Biochemist: What surface does this antibody Fv cover on its target, a DUF3795 domain-containing protein from Lachnospiraceae?

The target sequence: MKKAHQIGMKAYNAEQEEKARILDILLAGYNDGRKKTLFCVAVYLLDLQDLQAVLRQIEDRADLETLTLKEKSAFAAWLLKAAAAKNNIELKLRKKK

The starting design: VH: QVQLVQSGAEVKKPGASVKVSCKASGYTFTDSYINWVRQATGQGLEWMGWMDADGGETGYAQKFQGRVTMTRNTSISTAYMELSSLRSEDTAVYYCARVPYSDDYMLGWALDVWGQGTTVTVSS VL: QSVLTQPPSVSAAPGQKVTISCSGSSSIMGKRYIYWYQQLPGTAPKLLIYSDNNRPSGIPDRFSGSKSGTSATLGITGLQTGDEADYYCGTRLKSGIIYTVFGGGTKLTVL

Structural biologist: It covers a loop and the helix that follows, offering acidic E65 and E71, basic K70 and K81, and hydrophobic L67 and F75, plus R34 on another loop. Target residues have no prefix; H: and L: mark the binder's heavy and light chains, each numbered sequentially. All structures and binding changes here are computed predictions, not measurements. Each trial is compared with the parent, the best design so far.

Biochemist: What does H:Y33→R / L:R32→Y / L:Y33→E do?

Structural biologist: It is predicted to weaken binding greatly, so the start remains the parent. There, H:Y33 in CDR-H1 hydrogen-bonds to T68 and rests against E71, while in CDR-L1, L:R32 pairs with E65 and L:Y33 covers A62 and D63. The variant cannot be placed reliably, and no single mutation can be blamed.

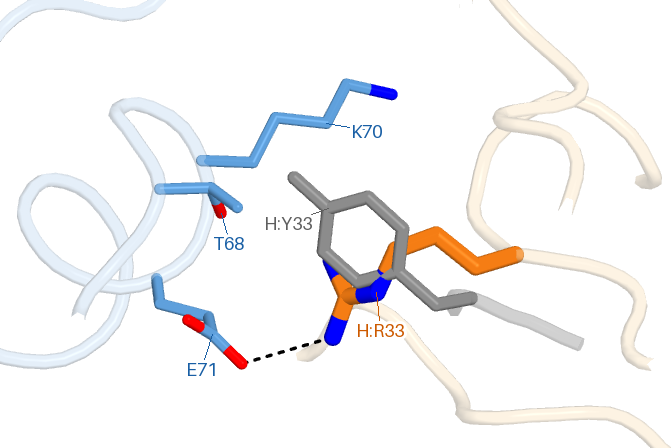
H:Y33→R near T68, K70 and E71, with the old side chain gray, the new orange and target residues blue. In every panel, a dashed line is a polar contact in that particular model; the text counts only contacts that most of the models share.

Biochemist: And H:W109→G / L:I97→V / L:I98→P, in the CDR3 loops?

Structural biologist: This is expected to help, and becomes the parent. Glycine gives up the tryptophan's packing against L67 and F75, valine and proline only graze the target, and L:R32 loses its E65 salt bridge. Although L:R92 gains packing against T66, the contacts don't explain the improvement.

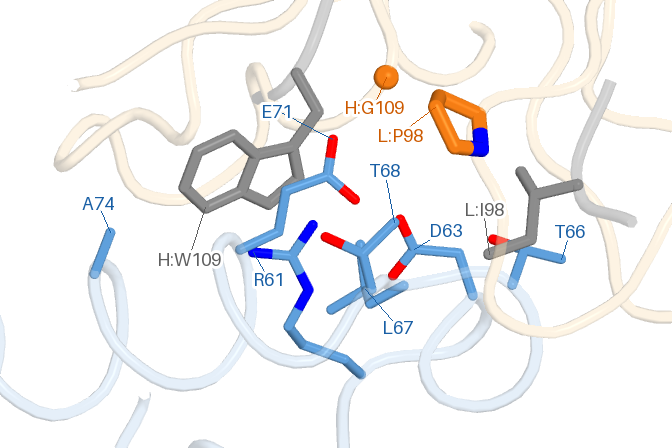
H:W109→G / L:I98→P with T66, L67, T68 and E71.

Biochemist: How does L:R92→K fare?

Structural biologist: It is predicted to destabilize the complex severely. The CDR-L3 arginine both pairs with E71 and hydrogen-bonds to the T66 backbone. Lysine yields no dependable pose; presumably its single amine cannot span partners that the broad guanidinium group reaches together.

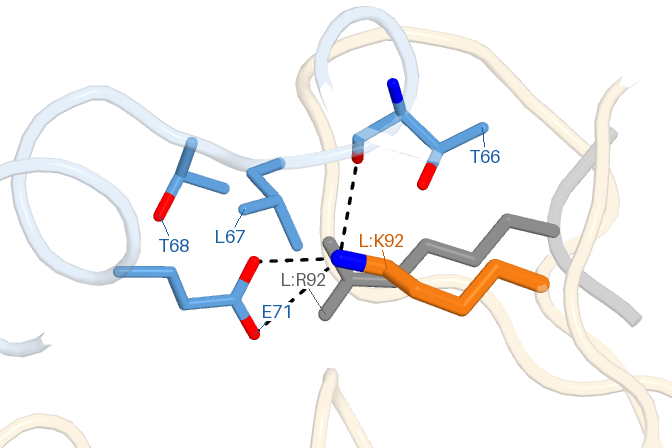
L:R92→K beside T66 and E71.

Biochemist: What about H:D52→E, in CDR-H2?

Structural biologist: Predicted binding is about the same, so aspartate stays. Glutamate keeps the K70 salt bridge and adds packing there, suggesting that this site accepts either length of acid.

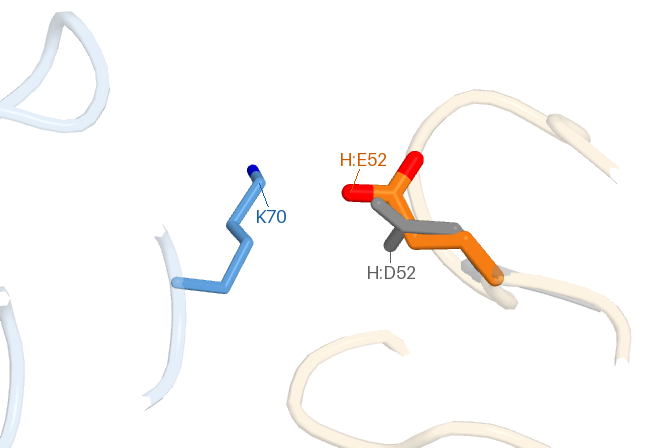
H:D52→E beside K70.

Biochemist: And L:R92→E?

Structural biologist: That is expected to hurt badly. No trustworthy pose emerges, but replacing the partner of E71 with another acid probably creates repulsion, and glutamate cannot donate the arginine's hydrogen bond to T66.

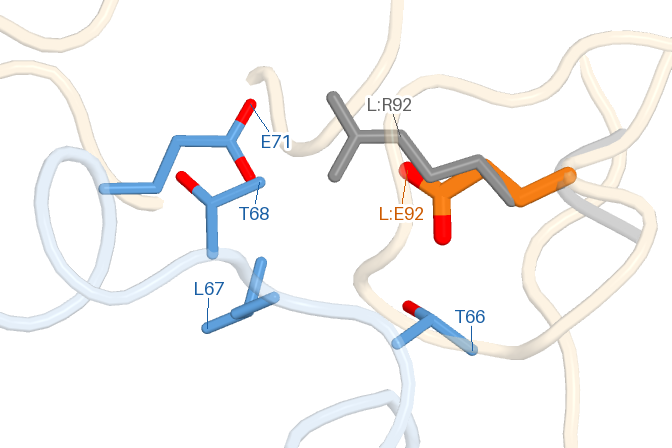
L:R92→E laid onto the parent's pose, near T66 and E71.

Biochemist: What happens with H:D31→Y / H:V99→N / H:D104→W?

Structural biologist: The trio is predicted to weaken binding. In CDR-H1, tyrosine loses the aspartate's salt bridge to R34. In CDR-H3, H:N99 only brushes E71, as valine does, and H:W104 gains contact with W78. The pose also shifts, so the lost charge pair is just one possible cause.

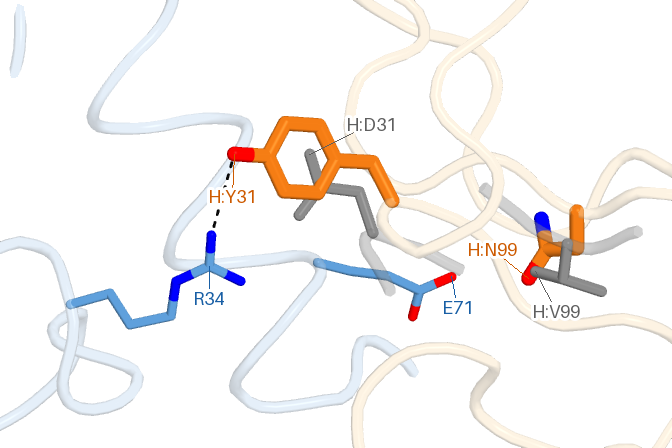
H:D31→Y / H:V99→N with R34 and E71.

Biochemist: And H:D54→Q / H:Y101→D / H:G108→D?

Structural biologist: Together they are predicted to destabilize the complex greatly. In the parent, K70 receives a salt bridge from H:D54 in CDR-H2 and a hydrogen bond and packing from H:Y101 in CDR-H3, while H:G108 skims R61 and D63. The variant's placement is uncertain, but changing two partners of K70 plausibly contributes.

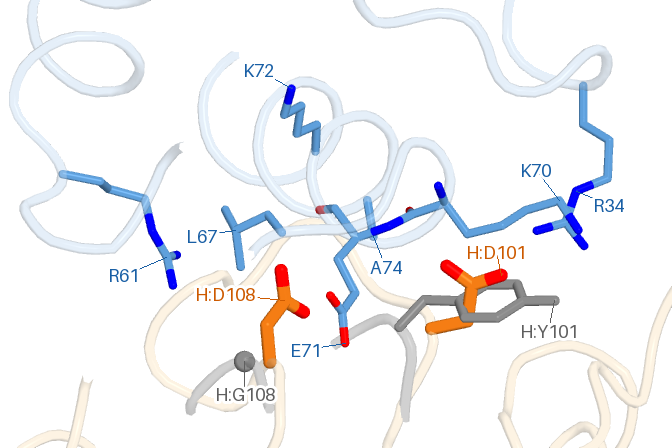
H:Y101→D / H:G108→D laid onto the parent's pose, near R61, K70 and E71.

Biochemist: What does L:P98→I do?

Structural biologist: It is predicted to strengthen binding and is carried forward. Proline hardly reaches T68, whereas isoleucine, the starting residue, lies against T66, L67 and T68, and L:R32 regains contact with T66. The branched hydrophobic side chain seems to fit this loop better, so the earlier triple probably succeeds despite its proline.

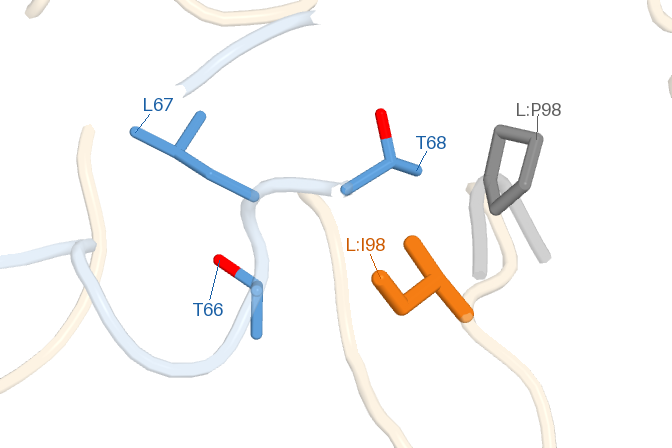
L:P98→I beside T66, L67 and T68.

Biochemist: And next door, L:V97→I?

Structural biologist: No real change is expected, and the parent keeps valine. Neither residue holds a steady target contact. By elimination, H:W109→G is the likely source of that triple's gain, though it is never tested alone.

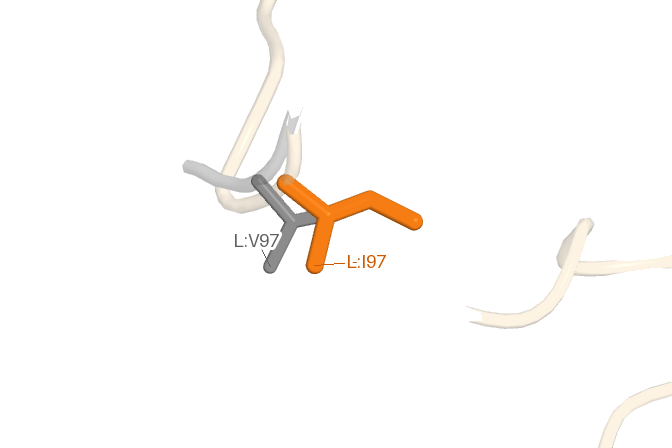
L:V97→I, with no target residue close enough to draw.

Biochemist: What about H:M106→F, in CDR-H3?

Structural biologist: This mutation is predicted to stabilize the complex, giving a new parent. Methionine contacts F75 and W78; phenylalanine keeps both and also reaches R61, L67 and E71, while L:Y33 picks up R61. The broad ring appears to fill the space between the target's loop and helix more completely.

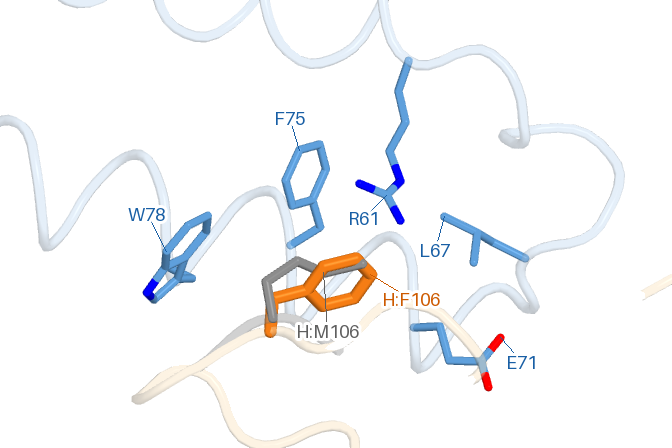
H:M106→F among R61, L67, E71, F75 and W78.

Biochemist: How does H:D104→L compare?

Structural biologist: It is expected to hurt. In this parent the aspartate forms a salt bridge with K81, which leucine trades for a glancing touch on W78. Charge seems more useful here than hydrophobic surface.

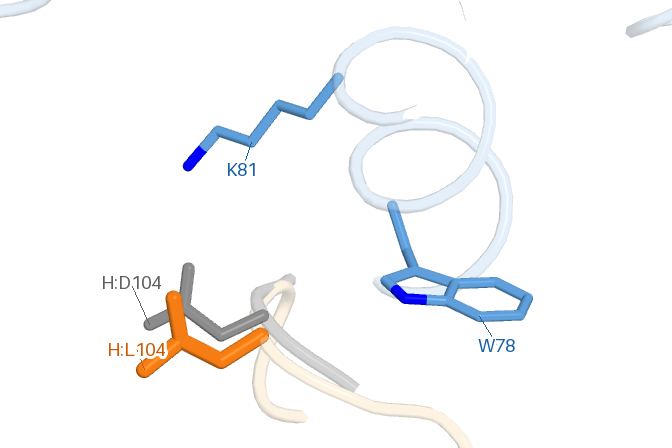
H:D104→L near W78 and K81.

Biochemist: And L:N54→K / L:L93→G / L:I98→P?

Structural biologist: That set is predicted to weaken binding. The CDR-L2 position stays clear of the target, glycine drops a faint T66 contact, and proline again forfeits the isoleucine's packing. L:G96 gains a backbone hydrogen bond to T66, but L:R32 loses its E65 salt bridge. The earlier single mutation makes proline the main suspect.

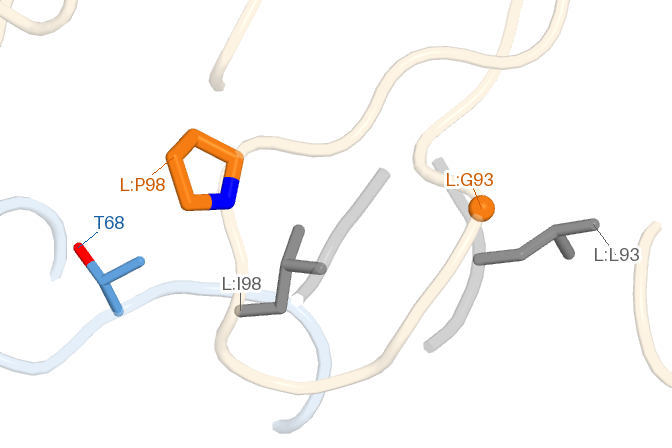
L:I98→P / L:L93→G near T68, with the parent laid onto the new pose.

Biochemist: What comes of H:D31→Y / H:D52→Y / L:S51→Y?

Structural biologist: They are predicted to destabilize the complex sharply. The tyrosines pack against and hydrogen-bond to R34, K70 and R61, respectively. However, both replaced aspartates lose their salt bridges, and H:D54 switches from K70 to R34. The added neutral contacts apparently cannot make up for the disrupted charge pairing.

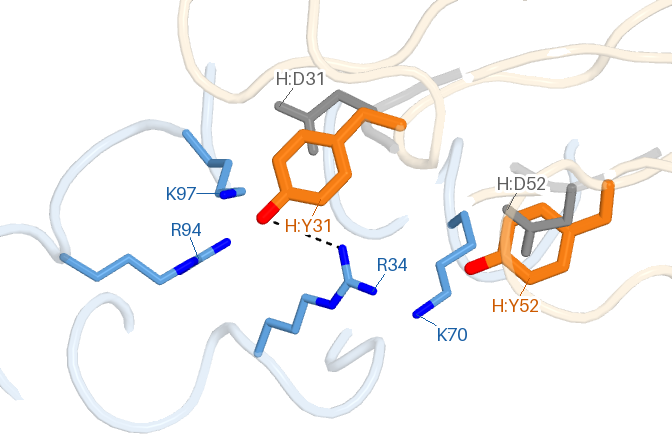
H:D31→Y / H:D52→Y with R34 and K70.

Biochemist: And L:I98→N?

Structural biologist: Asparagine is expected to hurt. It exchanges packing across T66, L67 and T68 for a hydrogen bond to the T66 backbone, while L:R92 loses its own bond to that backbone and L:R32 its E65 salt bridge. A new polar group may simply displace an existing partner.

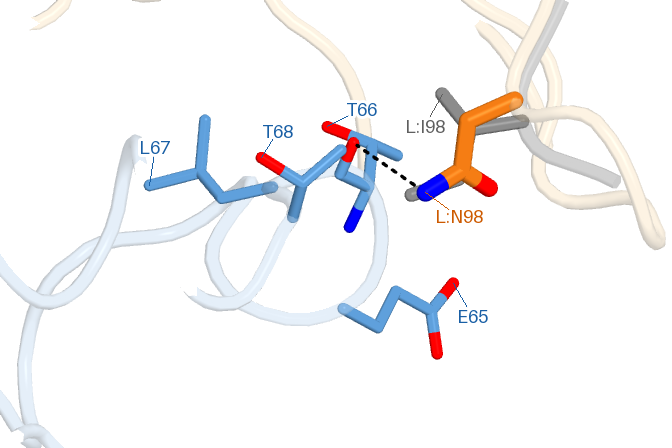
L:I98→N beside E65, T66, L67 and T68.

Biochemist: What about H:D52→L / H:D104→G / L:L93→Y?

Structural biologist: This trial is predicted to weaken binding greatly. The heavy-chain mutations remove salt bridges to K70 and K81, while L:Y93, like leucine, merely grazes T66. Losing the acids is the likeliest cause, although their shares cannot be separated.

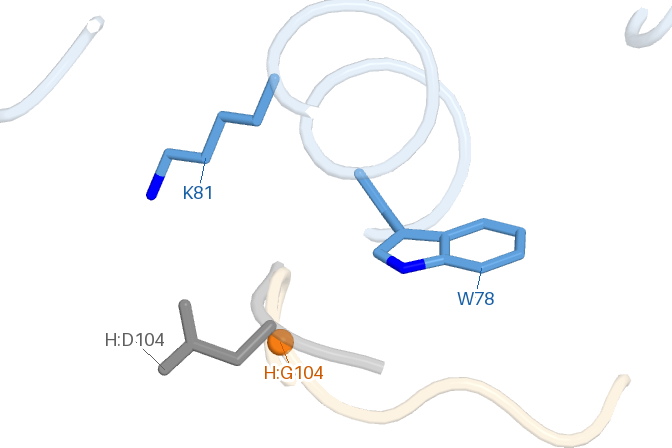
H:D104→G near W78 and K81.

Biochemist: How does H:F106→I do?

Structural biologist: It is predicted to destabilize the complex. Isoleucine retains E71 and F75 but loses R61, L67 and W78, and the H:D104 salt bridge to K81 disappears. As with methionine, being hydrophobic seems insufficient to match the ring's reach and shape.

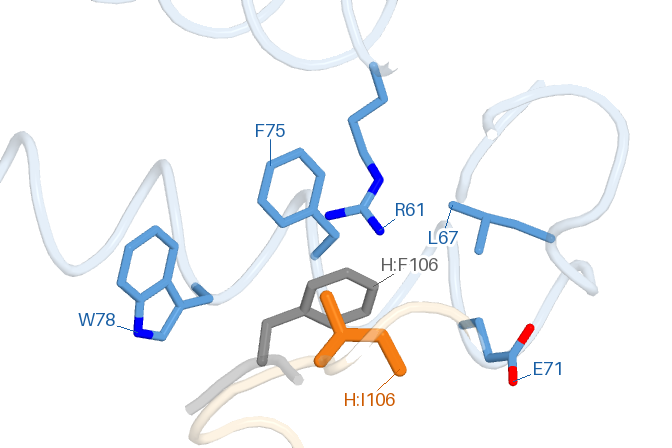
H:F106→I among R61, L67, E71, F75 and W78.

Biochemist: And L:Y33→F?

Structural biologist: Predicted binding is essentially unchanged, so tyrosine stays. Either ring lies against R61, A62 and D63, which implies that the hydroxyl adds little.

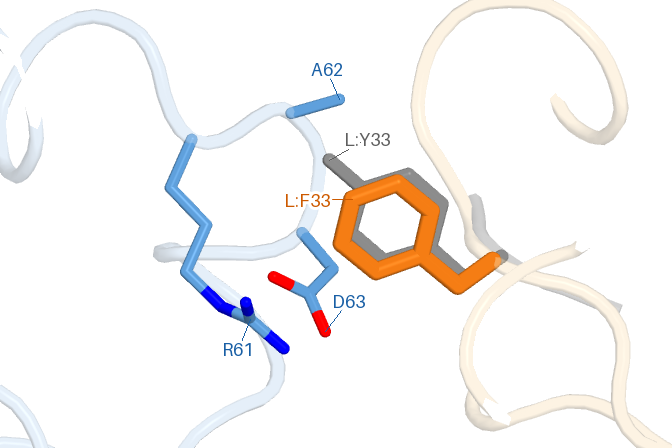
L:Y33→F beside R61, A62 and D63.

Biochemist: What does H:T30→D / H:Y33→V / H:D52→E do?

Structural biologist: It is expected to hurt severely. H:D30, like threonine, scarcely meets R34. Valine loses the tyrosine's hydrogen bond to T68 and its packing against T68, K70 and E71, and H:E52 now touches K70 without a salt bridge. Since that glutamate alone is tolerated in an earlier parent, suspicion falls on the missing ring.

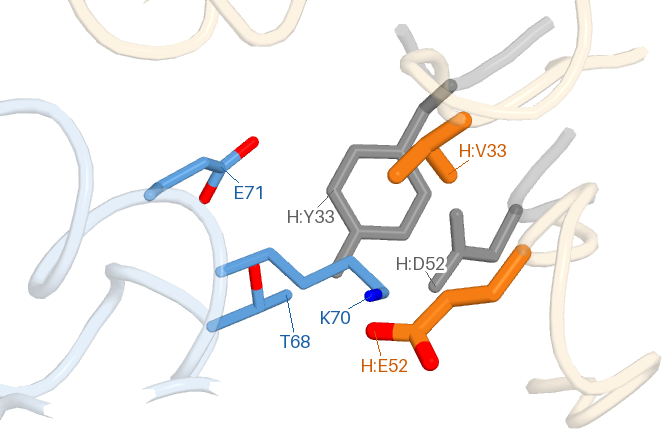
H:Y33→V / H:D52→E with T68, K70 and E71.

Biochemist: Which design ranks highest overall?

Structural biologist: The one carrying H:M106→F / H:W109→G / L:I97→V. Together these are predicted to strengthen binding greatly over the start, with moderate confidence in the modelled interface.

Its sequence: VH: QVQLVQSGAEVKKPGASVKVSCKASGYTFTDSYINWVRQATGQGLEWMGWMDADGGETGYAQKFQGRVTMTRNTSISTAYMELSSLRSEDTAVYYCARVPYSDDYFLGGALDVWGQGTTVTVSS VL: QSVLTQPPSVSAAPGQKVTISCSGSSSIMGKRYIYWYQQLPGTAPKLLIYSDNNRPSGIPDRFSGSKSGTSATLGITGLQTGDEADYYCGTRLKSGVIYTVFGGGTKLTVL

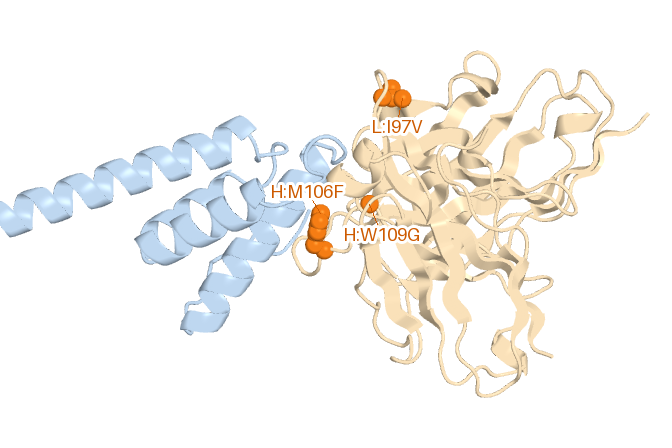
The whole final complex, with the target pale blue, the binder pale orange and side chains that differ from the start as orange spheres.

Biochemist: So what does this target want from a binder?

Structural biologist: The predictions favor acids facing its basic residues: H:D31 at R34, H:D52 and H:D54 at K70, and H:D103 and H:D104 at K81. Of these, only H:D104 has its charge removed in isolation. Arginines meet the target's acids, L:R32 at E65 and especially L:R92 at E71, where even lysine falls far short.

For packing, they favor phenylalanine at H:106 between loop and helix, isoleucine at L:98 along T66 to T68, probably tyrosine at H:33, and either tyrosine or phenylalanine at L:33. Glycine appears preferable to tryptophan at H:109.

They disfavor replacing L:R92, putting proline or asparagine at L:98, giving up the ring at H:106, and trading salt bridges for neutral bulk, even when that adds contacts.